The target was an AMP-binding enzyme C-terminal domain-containing protein from Bacteroidota, of which the sequence used may represent a single domain. Its site combined a hydrophobic patch formed by strands and helices, a rim of charged side chains, and a loop near the N-terminus.

Target sequence: MLDRISGLADSLIVNLEKKDGSDIMPLFVVIEDKAIFESISETIKQKLKEECSPRHVPDEIINVAEIPYTLSGKKMEVPVKKALMGLDVSKHMNRDASRNPHAMDVFVELAGKI

The starting design was a helical minibinder of 87 residues: SGGGEEERRRRRLEIKKIILRAILDVLEEIFRERFGDAASEKLEIIEEAREPGREVEELKEYVDMLLTYLKELEEEYRRARRRAARQ

In silico complex, binder last:
């Protein structure tokens, strides 16, 4: 009996339209165990290859510690998209706007890198 | 070109559905491998999510609901282990 309880805890798909006119669709997941993350990533990529042409496979599957949520419990998809585009999201990074304001930090850091 | 924008939008929606279905496949593996018969109702919900015609927002709701159920099953497992250790 393994003591590993963590698995896929959360996910967020974002459509990102880059300035060069290209589209990417990063998938963010919350997975504590690296081996499980690698297994989940491989499964997703394999299914996409089977159902789409290879050029339509998502460019990135990224493991993060948390997905940002509003105080009401909704995923902050639009603010995450803005952060990835390099736009100012500071108003969403406090306790009056977010259940977990620090969760946005990684997306701000990823801007321009994906 | 307006026609190109609509086609890109449709393709993005289709790719989102494929990604969400792949997540359902992962959840099915987790439920079967870790919980077996205790997850039988959740496996039925996964089959409902796989019915033809599901839109992106429906699939997102199914995935979020199933992630909530997985968390609940994991907590029940932890409680059972703690109770057994006390005896």
């Amino acid at each position: 009996m393994l003591d590993r309880i963590s698995g896929l805890a959360d996910s967020l798909i974002v459509n990102l339209e880059k300035k060069d006119g290209s589209d990417i669709m990063p998938l963010f997941v919350v997975i504590e165990d690296k081996a499980i993350f690698e297994s989940i990533s491989e499964t997703i990529k394999q299914k996409l290859k089977e159902e789409c042409s290879p050029r339509h496979v998502p460019d990135e599957i990224i493991n993060v510690a948390e997905i940002p949520y509003t105080l009401s419990g909704k995923k902050m998809e639009v603010p995450v998209k803005k952060a990835l585009m390099g736009l100012d999201v500071s108003k969403h990074m406090n306790r009056d706007a977010s259940r977990n304001p620090h969760a946005m930090d990684v997306f701000v850091e990823l801007a321009g890198k994906i | 070109s307006g026609g190109g924008e609509e086609e890109r939008r449709r393709r993005r929606l289709e790719i989102k559905k494929i990604i969400l279905r792949a997540i359902l496949d992962v959840l099915e593996e987790i439920f079967r491998e870790r919980f077996g018969d205790a997850a039988s109702e959740k496996l039925e919900i996964i089959e409902e999510a796989r019915e033809p015609g599901r839109e992106v927002e429906e699939l997102k709701e199914y995935v979020d609901m199933l992630l909530t159920y997985l968390k609940e099953l994991e907590e029940e497992y932890r409680r059972a282990r703690r109770r057994a250790a006390r005896q």

All structures and effects on binding were computed, and none was measured.

In the starting model, the binder's first helix laid I15, I18, I19, A22, I23 and V26 across the patch, while its third helix reached the target's N-terminal loop, K75 and E77. Each variant was made from the running best and compared with it. Mutations always refer to the binder.

L70F, in the third helix, reduced predicted binding. The leucine had only grazed target L8, and the phenylalanine found no lasting partner. The binder shifted, and its I23 lost contact with target L27, suggesting that the ring was poorly accommodated in this setting.

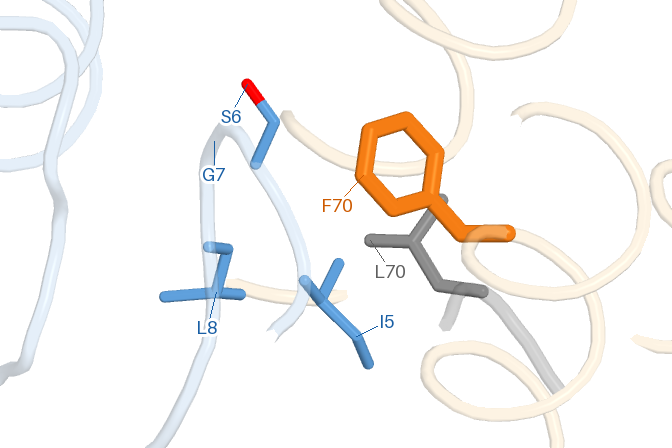
L70F beside target I5, S6, G7 and L8, with the old side chain in gray, the new one in orange and target residues in blue. Each close-up shows one of several predicted models, with close polar atoms joined by dashes; a bond that most other predictions lack is treated as absent in the text.

The first-helix pair L20M and R21E scored below the starting design. Methionine rested on target I13 as leucine had, but the charge reversal removed a salt bridge to target E51, and binder R12 and K16 also lost contacts. The broken bridge was a plausible cause, although neither mutation was tested alone.

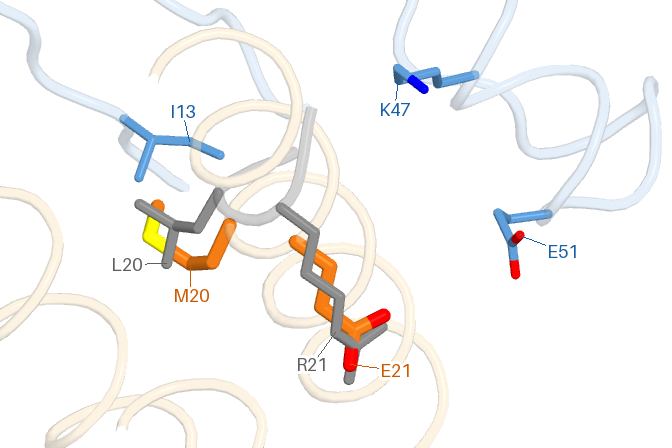
L20M and R21E with target I13, K47 and E51.

D25N with R78K came out far behind in the prediction. Binder D25, in the first helix, had formed a salt bridge with target K47, while R78, in the third, had brushed target I5. The variant could not be placed reliably on the target, so any role for the lost negative charge remained an inference.

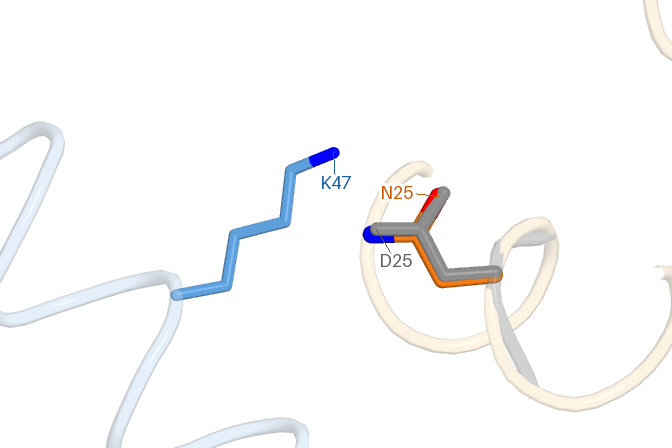
D25N near target K47, with the variant laid onto the earlier design's pose.

L67N left predicted binding unchanged. This third-helix leucine had packed against target L8 and D10, whereas asparagine only skimmed the stretch from L8 to S11. The leucine's hydrophobic contact apparently contributed little.

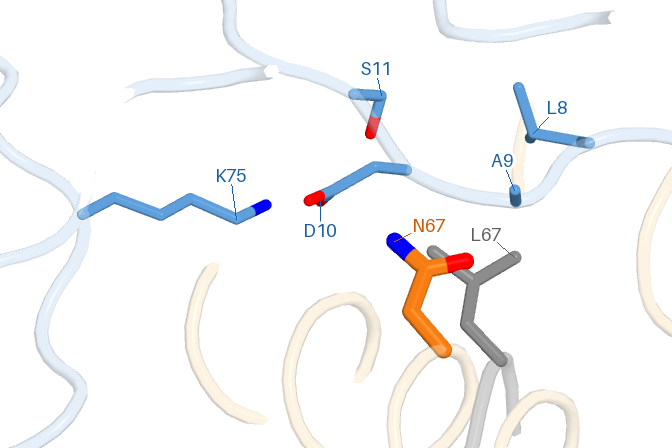
L67N with target L8, A9, D10, S11 and K75.

R81M was predicted to be harmless but no better. Near the end of the third helix, the arginine had made a glancing contact with target M1, and the replacement made none that persisted. Contacts gained elsewhere, including a salt bridge from binder K16 to target E77, brought no net advantage.

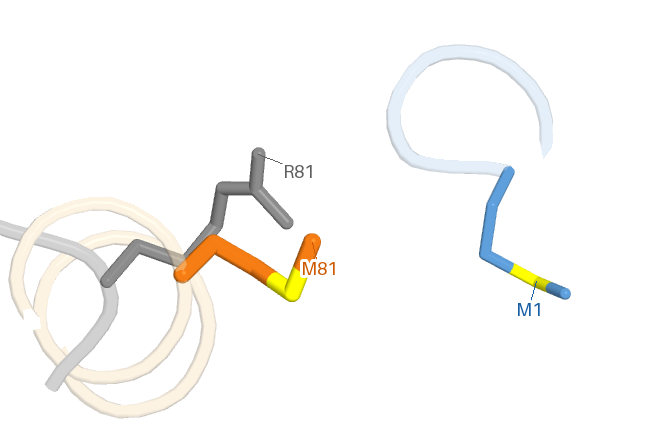
R81M near target M1.

I18A outperformed the starting design in silico and became the running best. The first-helix isoleucine had lain against target L48 and E51. Alanine kept only the E51 contact, and binder D25 now packed against target K47. A smaller side chain may have let the two helices settle together more comfortably, though the contacts did not establish this.

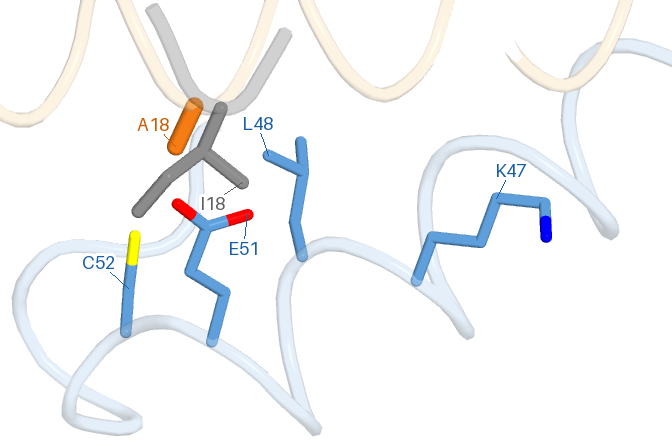
I18A facing target K47, L48, E51 and C52.

Combining I15R with V26D sharply reduced predicted binding. Binder I15 had touched target M25, H56 and P58, of which arginine retained only H56 as the binder shifted. Binder V26 had sat on target I40 and T43, whereas aspartate hardly reached T43 and K47. Placing charges against largely nonpolar surface probably carried a desolvation cost, but this variant could not apportion it between the mutations.

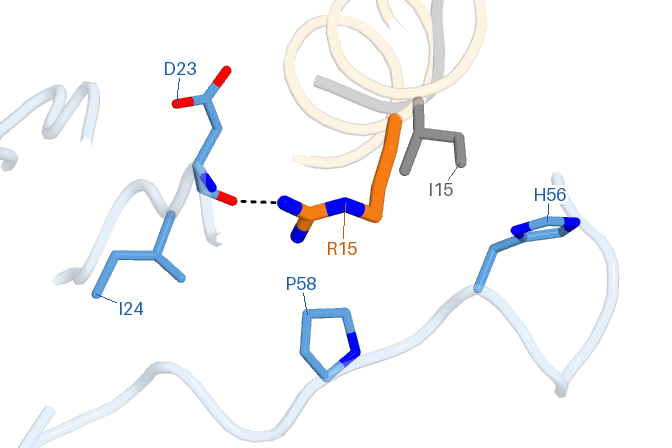
I15R with target D23, I24, H56 and P58, the old binder laid onto the new pose.

R12P underperformed the running best in silico. The arginine had stretched over target N15, D23 and M25 and formed a salt bridge with D23, while proline made only faint contact with them. Proline lacks both the charge and a backbone amide hydrogen, so it may have disturbed the first helix as well as removing the ion pair.

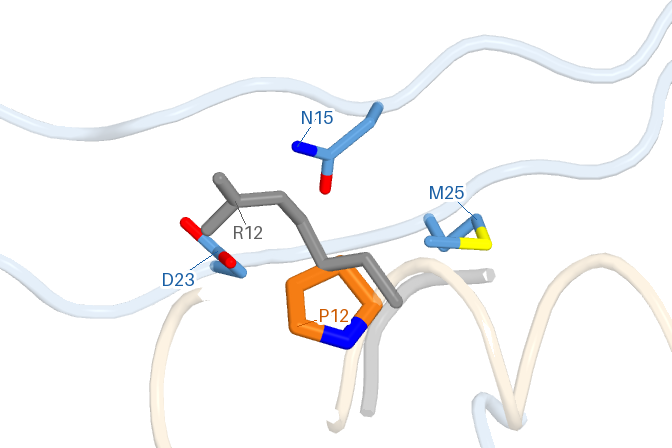
R12P with target N15, D23 and M25.

The variant carrying V26P and L67D scored far below the running best. The binder adopted a different pose, in which position 26 moved from target I40 and T43 to I36 and I40, and position 67 left target L8 and D10 to hydrogen bond with S6. A proline within the helix, or a carboxylate introduced near target D10, could each have disfavored the original arrangement.

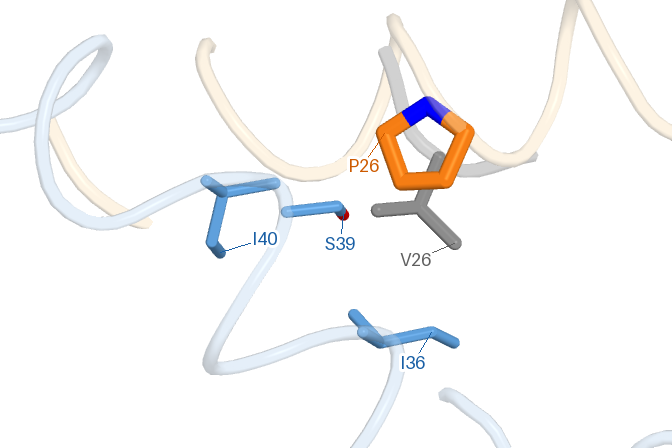
V26P with target I36, S39 and I40, the old binder laid onto the new pose.

With I15W, predicted binding was unchanged, and the mutation was not kept. Tryptophan preserved the contact with target P58 but exchanged M25 and H56 for I24. As the binder shifted, its K16 gained a hydrogen bond to target N15 and its I19 lost target I13. The large ring seemed to be tolerated through offsetting gains and losses.

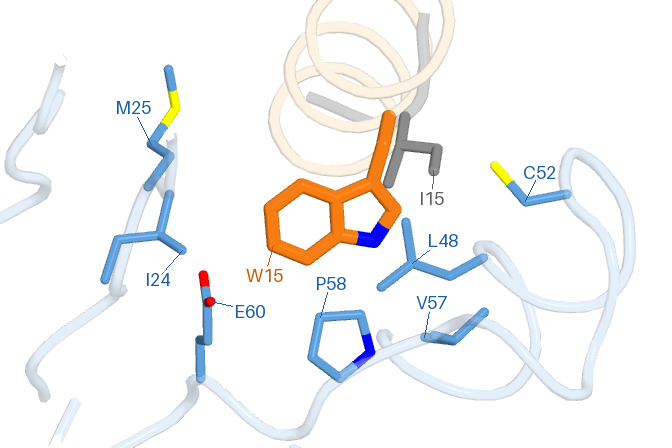
I15W among target residues including I24, M25 and P58, the old binder laid onto the new pose.

L67H together with K71R improved predicted binding, and both joined I18A in the running best. Where leucine had simply rested on target L8 and D10, histidine lay along L8 to S11, hydrogen bonding to the backbone of L8 and S11 and to the S11 side chain. Binder K71 had lacked a stable partner, but arginine bonded to the backbone of target A9 and formed a salt bridge with D10. Binder V26 and I30 also gained packing on the adjoining target loop. Exposed backbone offers polar groups that leucine cannot satisfy, which probably explained the benefit of the pair.

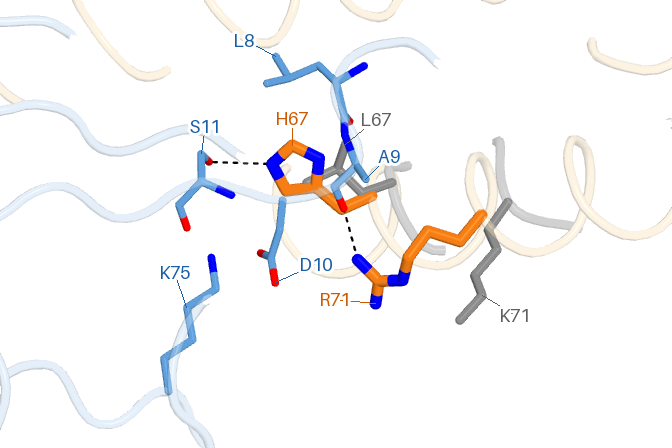
L67H and K71R with target L8, A9, D10, S11 and K75.

H67I with R71H was predicted to be very harmful. The hydrogen bonds to target L8, A9 and S11 and the bridge to D10 disappeared, and the binder docked differently, with isoleucine on target I5 and G7 and histidine at target I5 and D33. An isoleucine side chain cannot hydrogen bond, and histidine is shorter than arginine and mostly neutral, so the pair presumably could not sustain the network.

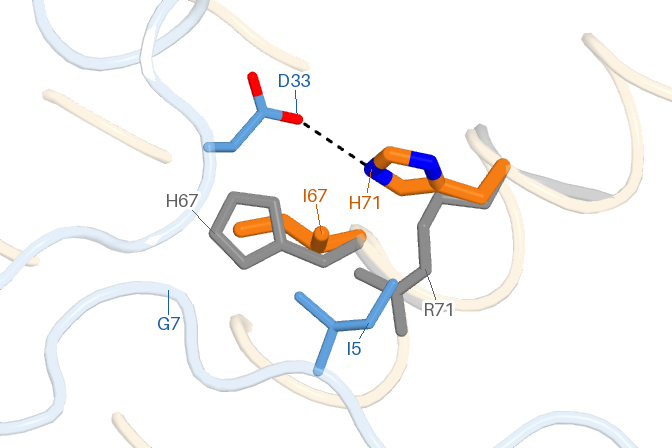
H67I and R71H with target I5, G7 and D33, the old binder laid onto the new pose.

I15R paired with F35P came out ahead in the prediction, and both were carried forward. Arginine kept the isoleucine's packing on target M25 and H56, and added hydrogen bonds to the backbone of R55 and V57 and a salt bridge with D59. Its aliphatic stem and charged tip thus appeared to suit the border of the patch. Position 35, in a binder loop, had no persistent target contact before or after, although an effect of proline on the fold could not be excluded. The contrast with the earlier I15R variant cast suspicion on V26D, but the third helix had also changed in between.

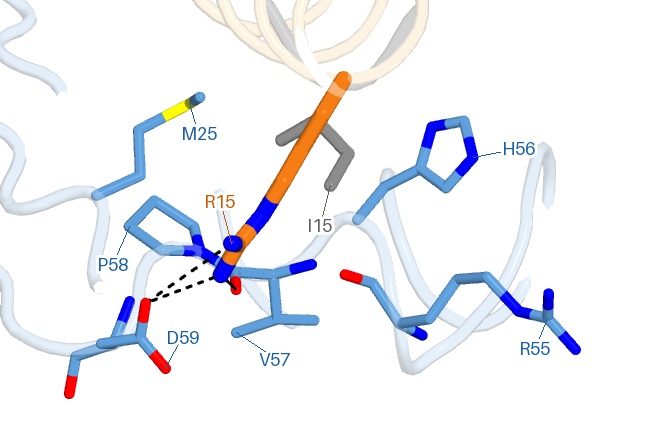
I15R with target M25, R55, H56, V57, P58 and D59.

I30L and R50K together scored level with the running best. Leucine, in the first helix, added target L8 to the existing G7 contact, while position 50, in the second helix, stayed out of the interface. Binder L70 lost its packing on the same loop residues and R71 its bridge to target D10, possibly cancelling any gain.

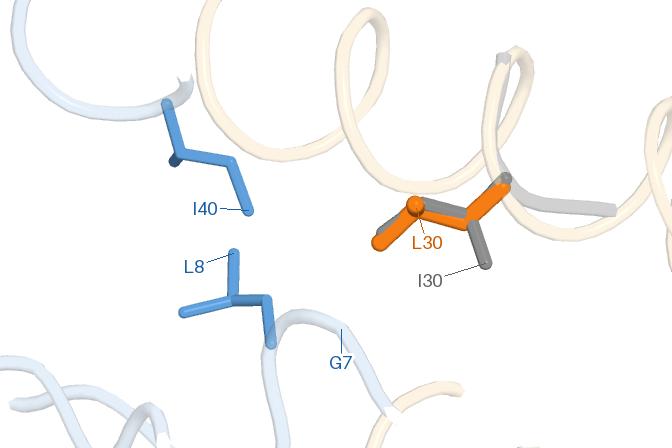
I30L with target G7, L8 and I40.

E75R made no appreciable difference to predicted binding. Neither side chain at this third-helix position engaged the target consistently, which probably explained why a full charge reversal was tolerated.

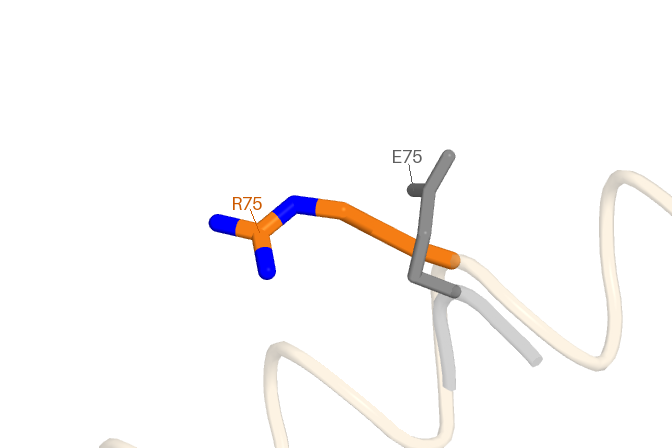
E75R, with no target residue close enough to be drawn.

Predicted binding was also unchanged when L70Y accompanied E75R. Binder L70 had lain on target G7 and L8, and tyrosine extended this to A9 while hydrogen bonding to the backbone of S6 and G7. Binder R75 again had no partner. The new bonds may only have repaid the cost of taking the hydroxyl out of water.

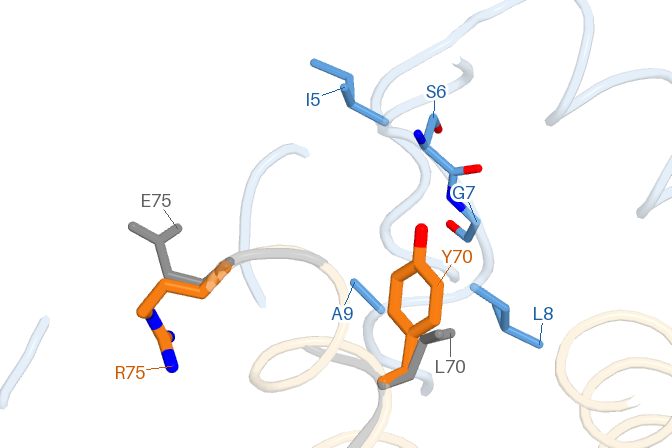
L70Y and E75R, with target I5 through A9.

The combination of I30L and E75R came out even in the prediction. Leucine again reached target L8 as well as G7, position 75 remained free, and binder R81 gained a salt bridge to target D3. The contacts did not explain why these additions brought no benefit.

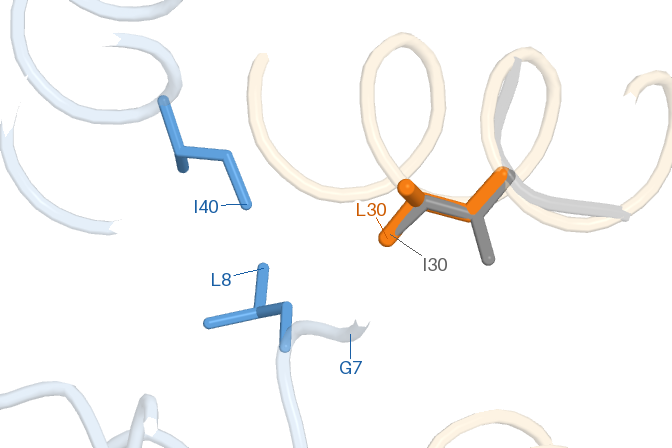
I30L beside target G7, L8 and I40.

R78A was predicted to be harmless, without displacing the running best. Alanine gave up a salt bridge to target E32, and binder Y77 lost its contact with target I5. These peripheral interactions appeared dispensable, as solvent-exposed ion pairs often are.

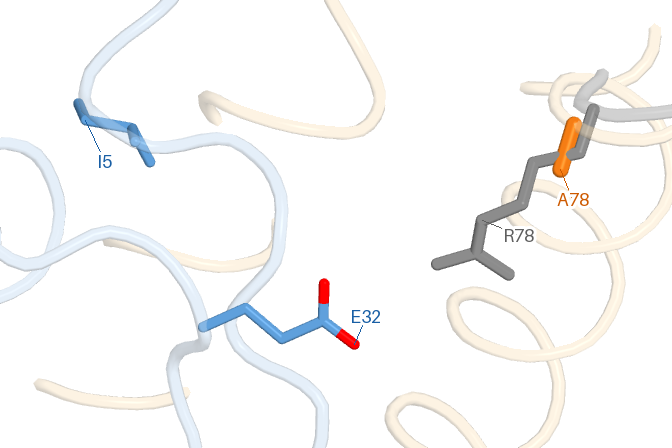
R78A with target I5 and E32.

L70Y alone scored about the same as the running best and was not adopted. Tyrosine again added target A9 to the leucine's contacts, this time bonding to the backbone of I5 and G7. Its hydroxyl may have made it more acceptable than phenylalanine, but L70F had been tested in the starting design, so the comparison was indirect.

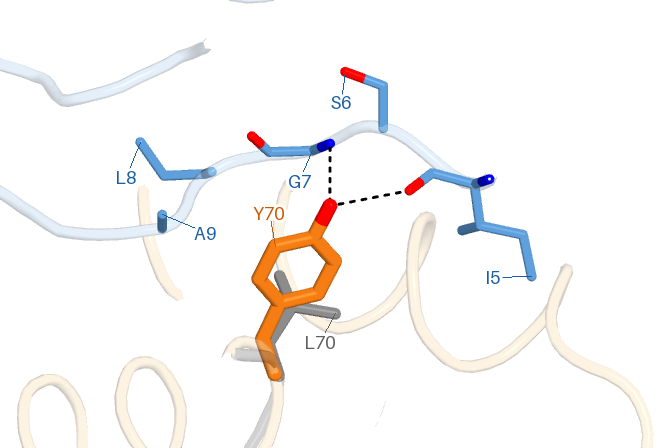
L70Y with target I5, S6, G7, L8 and A9.

The best design overall carried I15R, I18A, F35P, L67H and K71R, and it far outperformed the starting design in silico, with a confidently predicted interface.

Final sequence: SGGGEEERRRRRLERKKAILRAILDVLEEIFRERPGDAASEKLEIIEEAREPGREVEELKEYVDMLHTYLRELEEEYRRARRRAARQ

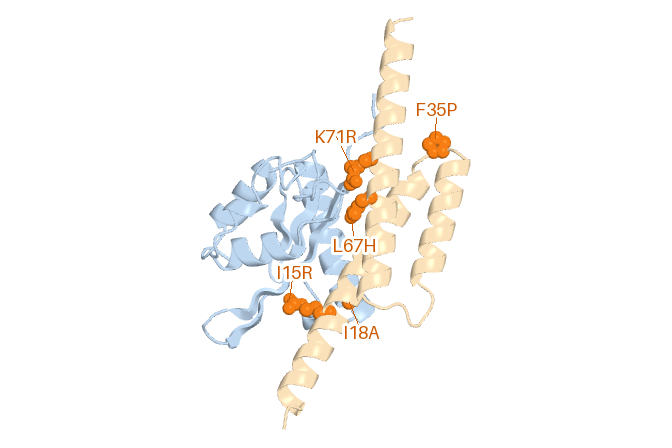
The whole final complex, with the target in pale blue, the binder in pale orange and the side chains that differ from the start as orange spheres.

The predictions favored a binder with a hydrophobic center and polar side chains reaching the target's backbone on either side. On the first helix, I19, L20, A22, I23 and V26 covered the patch around target I13, L27, I40 and L48, and position 18 did better with alanine than with isoleucine. Binder R12 paired with target E17 and D23, while R15, introduced alongside P35, reached target D59 and the nearby backbone. On the third helix, the preferred combination was H67 and R71, supplying hydrogen bonds along target L8 to S11 and a positive charge for D10.

The predictions disfavored proline within the first helix, phenylalanine at binder position 70 in the starting design, and replacement of the H67 and R71 pair by isoleucine and histidine. Variants that placed an acid at binder position 21, 26 or 67, or removed the one at 25, also fell behind, although each carried a second mutation. The substitutions tried at binder positions 30, 50, 75 and 81, like tyrosine at 70 and alanine at 78, were tolerated but offered no predicted gain.